# A helical minibinder on the surface of a SKP1-like protein

The binder covers a largely hydrophobic, mostly helical surface in the C-terminal part of its target, a SKP1-like protein from flowering plants (Mesangiospermae). Binder helix 1 follows a stretch of mixed nonpolar and charged residues, helix 2 meets the aromatic tail, and helix 3 lies against a nonpolar patch.

Target sequence: MSSKKITLKSSDGEPFEVDEVVALESQTIKHMIEDDCADSGIPLPNVTSKILAKVIEYCKKHVETPKSSSEDRTINNSNTDDELKAWDAEFVKVDQSTLFDLILAANYLNIKGLLDLTCQTVADMIKGKTPEEIRKTFNIKNDFTPEEEEEVRRENQWAFE

Starting binder: SPSEAYMILHYVLDLIEDEMYEQAEKVAEHYVKKFEYGDEPEKDVILRILLDLIYIYLAEEAQ

A model of the two together, with the target as the first chain:
Amino acid sequence: MSSKKITLKSSDGEPFEVDEVVALESQTIKHMIEDDCADSGIPLPNVTSKILAKVIEYCKKHVETPKSSSEDRTINNSNTDDELKAWDAEFVKVDQSTLFDLILAANYLNIKGLLDLTCQTVADMIKGKTPEEIRKTFNIKNDFTPEEEEEVRRENQWAFE
Amino acid sequence: SPSEAYMILHYVLDLIEDEMYEQAEKVAEHYVKKFEYGDEPEKDVILRILLDLIYIYLAEEAQ
């Protein structure tokens, strides 16, 4: 049985041909397919080819792996889930720039599993860090004026009551 | 000028640094709920995610 192919076009113009079932992991792409907007390829102006390749890799792996169900929980499903968890852990061993690009892509494409995985990875990076370590890790700089700082304090005085 | 999400993230981090954990949690919770429906630039999406994760961390520590 042949599967229908969907062409995705990255922001830098590279075409990616994927099985429709893989593309349907994205709710955003699913809606475009349902609206009959996929005939000449789906442009993804916010996703580079590097990031789109990784997104497709994630979606393929998660389509291939059978989901656990309550009917099969007593048989070998724990091995499949452990295998997928190990794969996910390896998948997010990327530099911070790539991790944030994956978060943005998962959010734009509405891929819940990928968004949950990448956000959990960021949560693990925050765990046990001081505010100063968090600022340094994520390159968060204070460039507020004194007036802006005062306004924020004034607007949030309710938290001290 | 900085976005609201950016200013609130910094403010919450300042409260945590000053060990005002209850106030940090209240402020973070308020703005996490406020940002759920905002139309913000992509960089502000990342800042919202960081704020959300810090709020979850604070709520877990309060147990």

The structures and binding effects described here, however plausible, are computed rather than measured. Each variant is built on the running best, initially the starting binder. Residues numbered 100 and above belong to the target, and all others named belong to the 63-residue binder.

## Helices 1 and 3

Leu13Met/Glu42Trp/Ile49Trp is predicted to give a worse binder. Met13 keeps the leucine's contacts with Pro131, Ile134 and Arg135, and position 42 remains peripheral. Trp49 rests on Val122 where isoleucine met Cys119, while Leu53 and Tyr57 gain contacts. The bulky indole may displace helix 3, although the three effects cannot be separated.

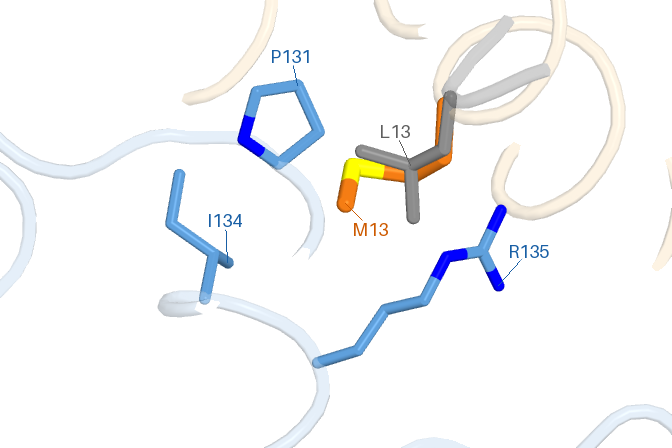
Leu13Met beside target Pro131, Ile134 and Arg135, with the old side chain gray, the new one orange and target residues blue. Dashes in these pictures mark polar contacts in a single prediction; a bond that most other predictions lack is treated as absent in the text.

Asp52Lys/Ile54Leu leaves the design a stronger binder in the prediction and becomes the running best. Neither residue at 52 holds a steady target contact, and Leu54 grazes Ile134 as well as the Ile126 that isoleucine brushed. Val45 gains Asn107. These small changes do not readily explain the improvement.

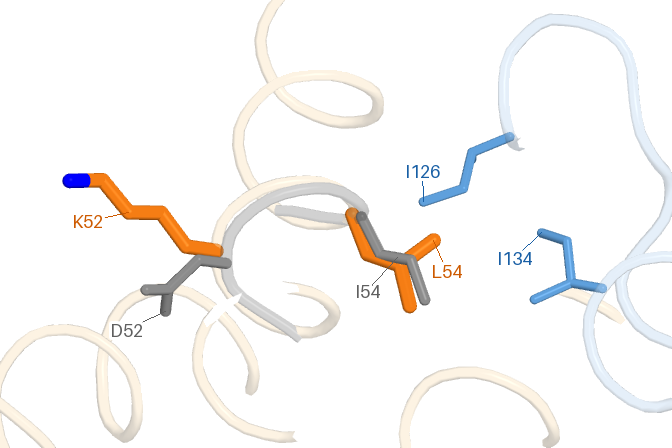
Ile54Leu and Asp52Lys, shown with target Ile126 and Ile134.

## The aromatic tail and the Pro131 patch

In comparison to the running best, the binder carrying Val27Met/Tyr37Phe/Leu50Met shows a predicted loss of affinity. Met27 adds Ala159 to the valine's contacts with Asn156 and Trp158, position 50 stays on Phe138, and position 37 has no stable partner. However, Gln23 loses Ala159, Lys26 loses Trp158, and Tyr11 trades Asn156 for Phe160, suggesting that the longer Met27 crowds its neighbours.

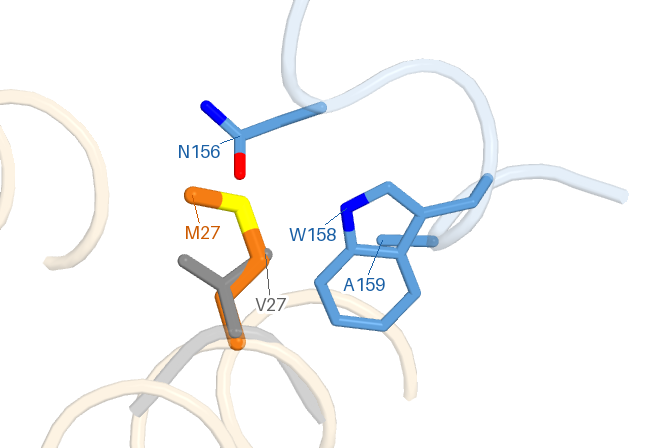
Val27Met with target Asn156, Trp158 and Ala159.

Met7Leu/Leu13Tyr: a far worse binder, as modelled. Met7 previously lay against Phe144 and Val152, and Leu13 against Pro131, Ile134 and Arg135. The variant cannot be placed reliably on the target, so its contacts are unknown. Tyrosine may be too large for the site at 13, or branched leucine may fit poorly where flexible methionine lay.

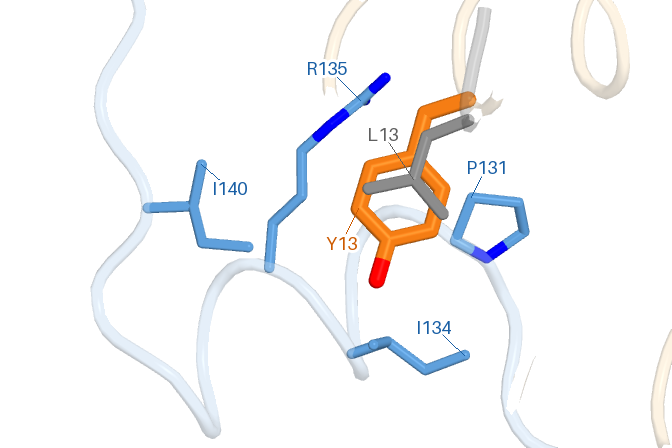
Leu13Tyr with target Pro131, Ile134, Arg135 and Ile140.

Predicted binding under Lys26Leu/Leu50Phe is impaired. Leu26 covers Trp158 and Ala159 as lysine did, and Phe50 adds Val122 to the existing Phe138 contact. Removing a positive charge near the target's acidic C-terminus could be costly, as could wedging a ring beneath helix 3, but the contacts establish neither.

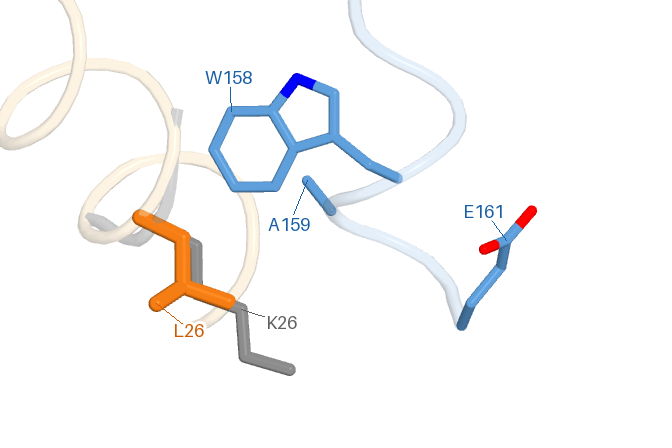
Lys26Leu with target Trp158, Ala159 and Glu161.

## The Val122 patch and the interface rim

Next to the running best, the Leu53Gly variant is predicted to bind far better, and it is carried forward. Leucine pressed on Val122 and Ala123, whereas glycine only skims them, along with Cys119 and Ile126. Glu42 now reaches Leu104 and Ile49 reaches Ile103 and Leu115, although Tyr6 loses Ile140. In this background, removing the side chain probably lets helix 3 settle more closely onto the target.

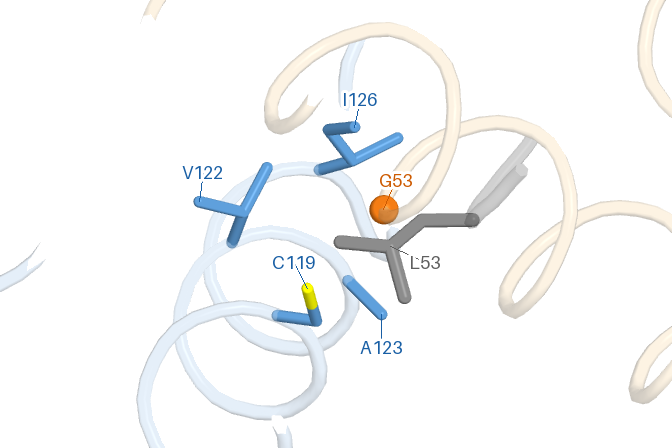
Leu53Gly with target Cys119, Val122, Ala123 and Ile126.

Gln23Phe/Glu60Leu is expected to make a worse binder. Phe23 meets the same Ala159 and Phe160 as glutamine, while Val27 loses Trp158. Leu60 cannot form the glutamate's hydrogen bond to Gln120. The added hydrophobic surface thus finds no new partner and a polar contact disappears, which may account for the result.

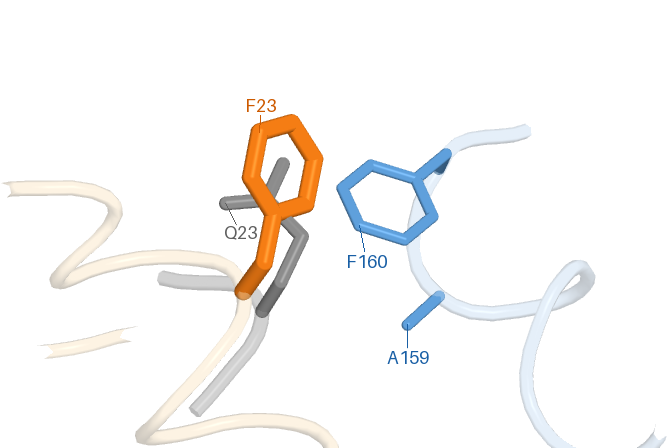
Gln23Phe with target Ala159 and Phe160.

## Helix 1 near the Lys141 loop, and the flank of helix 3

Tyr6Glu/Asp14Tyr/Glu60Asp leaves the design an about equally good binder by prediction and is not retained. Glu6 keeps Phe144 but lacks the tyrosine's hydrogen bond to the Lys141 backbone. Tyr14 gives up the salt bridge to Arg135 while removing a negative charge near Glu149, and the shorter Asp60 loses Gln120. New hydrogen bonds from His10 to Arg135 and Glu149 may offset the losses.

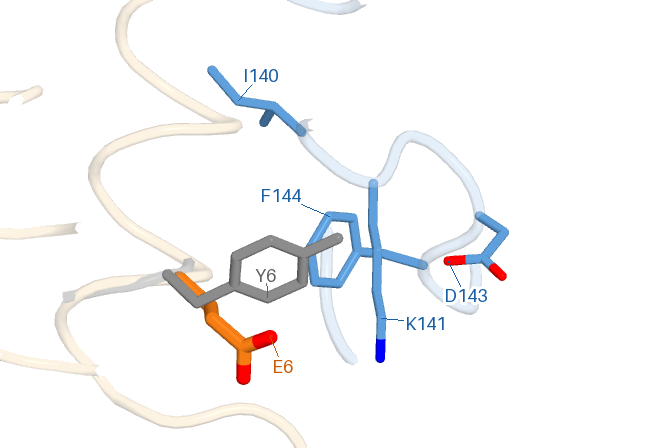
Tyr6Glu with target Ile140, Lys141, Asp143 and Phe144.

Compared with the running best, the binder carrying Leu13Val/Ile46Trp shows essentially no change in computed affinity and is set aside. The smaller Val13 holds Pro131 and Arg135 but not Ile134, and Trp46 holds Phe100 but not Ile103 or Leu104. Tyr6 regains Ile140, while Ile16 and Ile49 lose some packing. The contacts do not explain this tolerance.

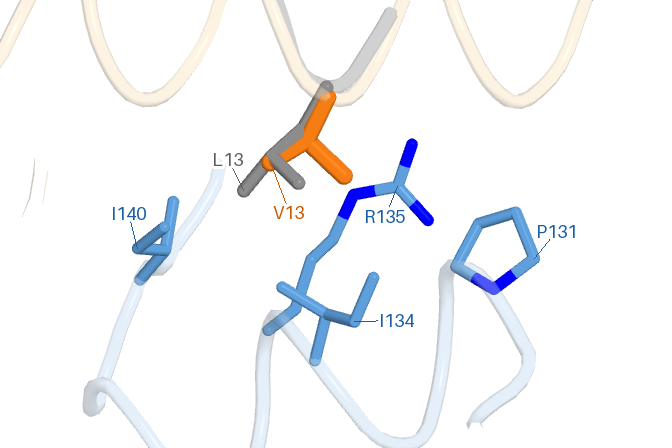
Leu13Val with target Pro131, Ile134, Arg135 and Ile140.

Tyr6Glu/Asp44Leu/Tyr55Arg: a better predicted binder, and the new running best. Glu6 only brushes Lys141 and Phe144, both of which tyrosine engaged. Leu44 comes lightly against Asn107 where aspartate had no partner, and position 55 remains without one. His10 again bonds to Arg135 and Glu149, while Glu17 loses its salt bridge to Arg135. Both Tyr6Glu variants show these His10 bonds, so removing the ring may free the histidine, but the gain belongs to the whole set.

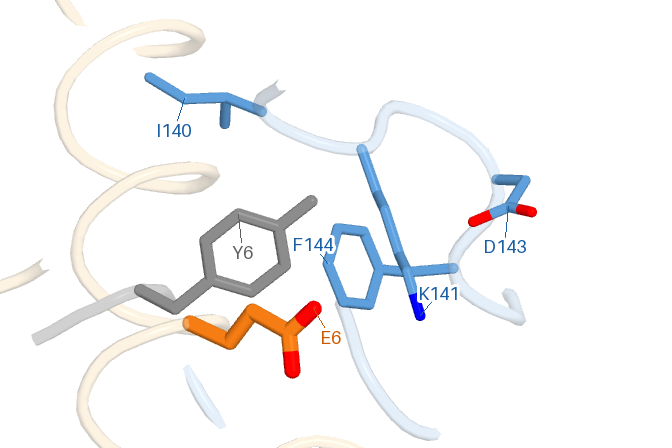
Tyr6Glu beside target Ile140, Lys141, Asp143 and Phe144.

Modelled binding under Ile16Thr/Val27Ala/Lys52Ser is preserved, and the running best stands. Lys52 by now forms a salt bridge with Asp116; serine loses it but keeps Cys119 and adds Gln120. Ala27 largely withdraws from Trp158, and position 16 stays at the edge of Pro131. New hydrogen bonds from Glu6, His10 and Lys26 may compensate.

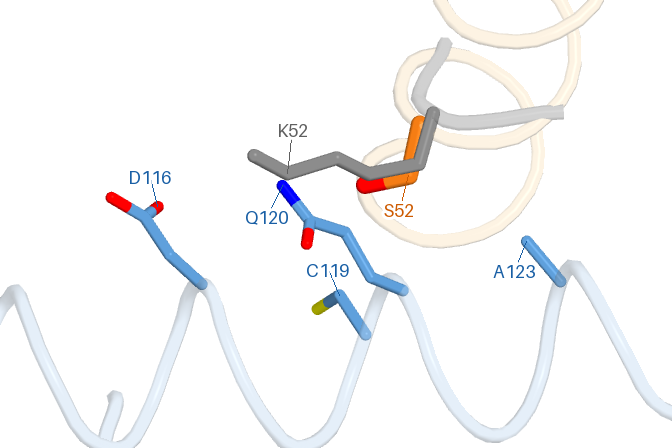
Lys52Ser with target Asp116, Cys119, Gln120 and Ala123.

Next to the running best, the Glu6Arg variant is predicted to bind worse. Where glutamate made only glancing contact, arginine bonds to the Lys141 backbone, pairs with Asp143 and lies on Phe144. Yet His10 loses its packing against Glu149, and Leu13 loses Ile140. Attractive interactions at the rim apparently come at the expense of packing further along helix 1.

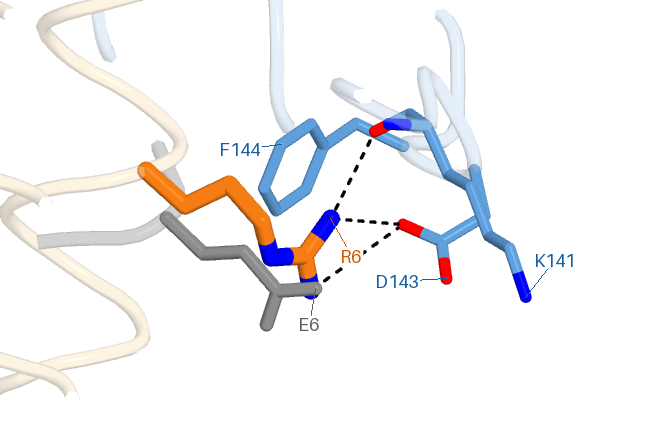
Glu6Arg with target Lys141, Asp143 and Phe144.

## The Leu104 patch and the start of helix 1

Pro41Ile/Val45Tyr is expected to give a far worse binder. Ile41 sits more firmly on Leu104 than proline did. Tyr45 keeps Ile103 and Asn107 but leaves Phe100 and Leu104 for Leu115 and Cys119. Glu42 also loses Leu104, and Arg48 its hydrogen bond to Asn107. The ring may not fit the valine's site, and losing proline may alter the start of helix 3.

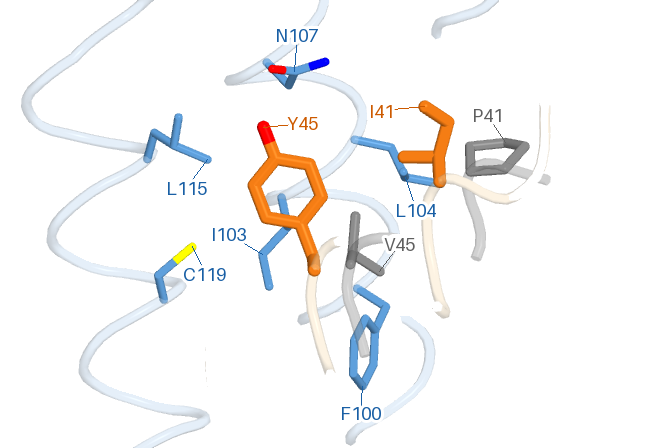
Val45Tyr and Pro41Ile with target Phe100, Ile103, Leu104, Asn107, Leu115 and Cys119.

Glu6Tyr/Ile8Leu/Glu42Ala leaves the design a far weaker binder in the model. Tyr6 grazes only Phe144, position 8 remains marginal to Val152 and Asn156, and Ala42 keeps Leu104. The larger changes are indirect: Pro2 leaves Phe144 and Glu148, and His10 loses its hydrogen bond to Glu149. The start of helix 1 may be poorly seated, even though Glu17 recovers its salt bridge to Arg135.

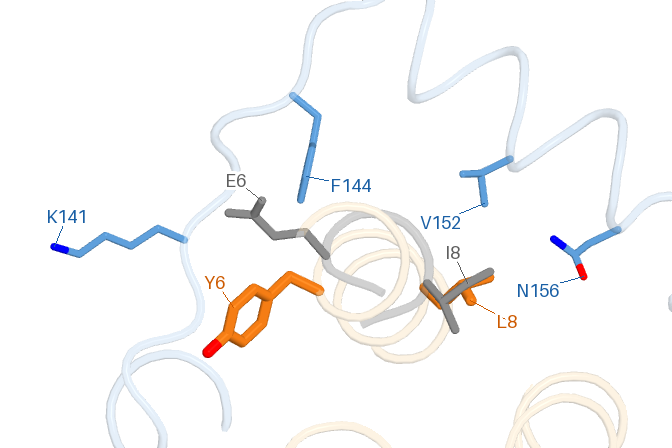
Glu6Tyr and Ile8Leu with target Lys141, Phe144, Val152 and Asn156.

## Polar and nonpolar contacts across the three helices

In comparison to the running best, the binder carrying His10Asn/Gly53Leu shows a predicted gain in affinity, and both substitutions are kept. Asn10 retains the hydrogen bond to Arg135 and exchanges the one to Glu149 for the Lys141 backbone, which Glu6 now also binds. Gly53 scarcely reached Ala123; the restored leucine lies on Ile126 and Lys127 instead of its original Val122 and Ala123, and Ile56 gains Asp124 and Lys127. Helix 3 seemingly now sits so that leucine no longer obstructs it, although neither substitution is tested alone here.

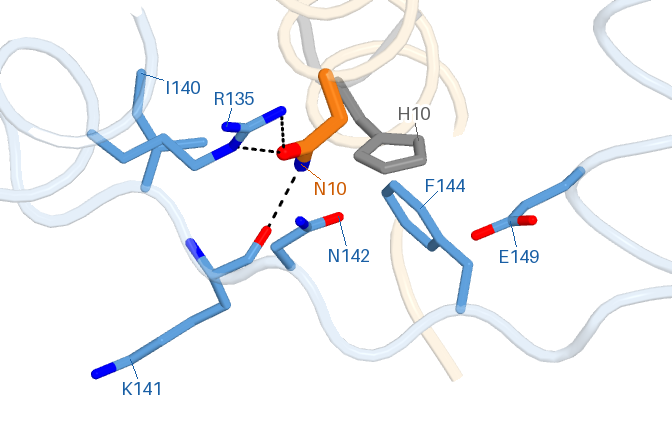
His10Asn with target Arg135, Lys141, Asn142, Phe144 and Glu149.

Gln23Ile/Val45Ile: no appreciable change in predicted binding, and neither is adopted. Ile23 keeps Ala159 and Phe160, although Leu15 and Lys26 lose their contacts with the tail. Ile45 retains Phe100, Ile103, Leu104 and Asn107, suggesting that this site accepts a slightly larger branched side chain.

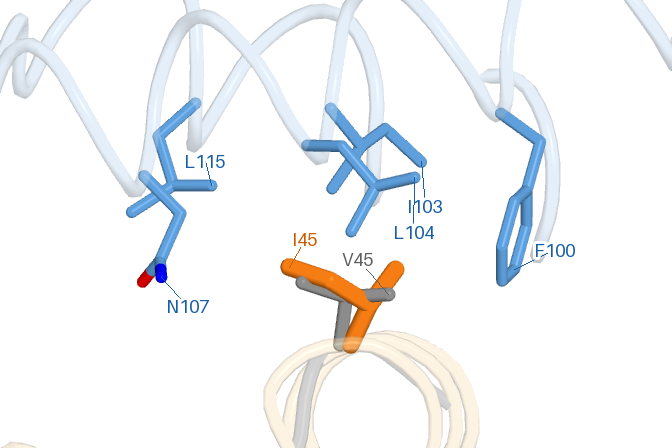
Val45Ile with target Phe100, Ile103, Leu104 and Asn107.

Computed binding under Met7Tyr/Lys26Glu/Tyr31His is preserved, leaving the running best in place. Tyr7 keeps the methionine's packing with Phe144, Glu148 and Val152 and adds a hydrogen bond to Glu148. His31 loses the tyrosine's bond to Asn156, and Glu26 holds Trp158 but not Ala159. Gains and losses plausibly cancel.

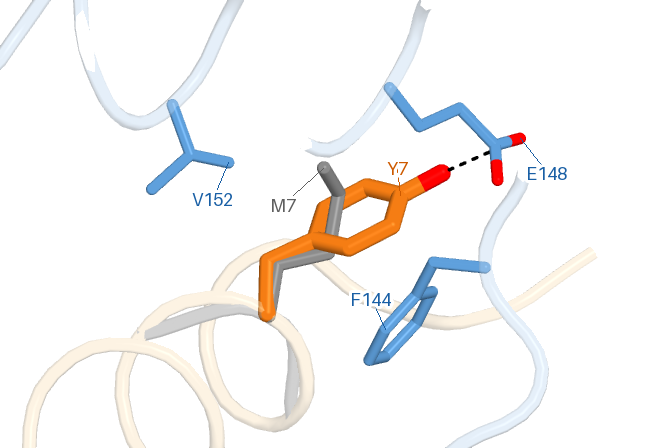
Met7Tyr with target Phe144, Glu148 and Val152.

## The interface as a whole

The best design overall carries Tyr6Glu/His10Asn/Asp44Leu/Asp52Lys/Ile54Leu/Tyr55Arg. It is predicted to bind far better than the starting binder, with a confidently modelled interface.

Final binder: SPSEAEMILNYVLDLIEDEMYEQAEKVAEHYVKKFEYGDEPEKLVILRILLKLLRIYLAEEAQ

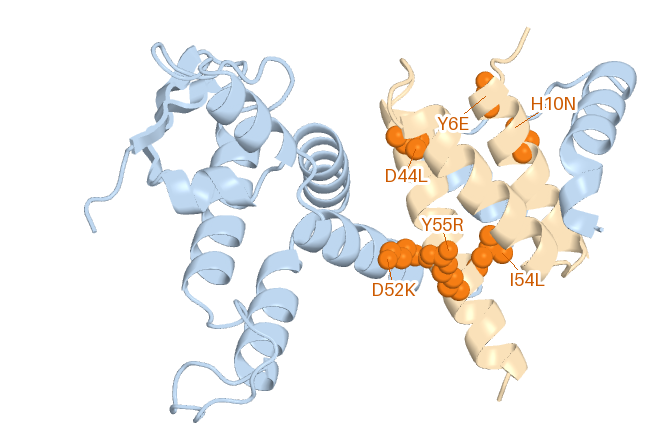
The final complex, with the target pale blue, the binder pale orange and side chains that differ from the start as orange spheres.

On helix 3, the predictions favor compact aliphatic side chains at 45 and 49, with a hydrophobic neighbour at 46, against the target surface formed by Phe100, Ile103, Leu104 and Val122. Charged residues border this core: Arg48 meets Asn107, Lys52 meets Asp116 and Glu60 meets Lys127. Position 53 depends on context, since glycine is preferred when leucine would face Val122 and Ala123, but leucine is accommodated against Ile126 and Lys127.

On helix 1, the favored designs pack through positions 7, 11 and 13, with a modest aliphatic residue at 13. They carry glutamate rather than arginine at 6, and polar Asn10 and Asp14 engage Arg135. Helix 2 covers Trp158 to Phe160 through positions 23, 26, 27 and 30, where no variant with larger or more hydrophobic residues improves predicted binding.

The predictions argue against large aromatic residues at 13, 45 and 49, though each appears only alongside other substitutions. They also caution against gaining contacts at one position while its neighbours lose theirs.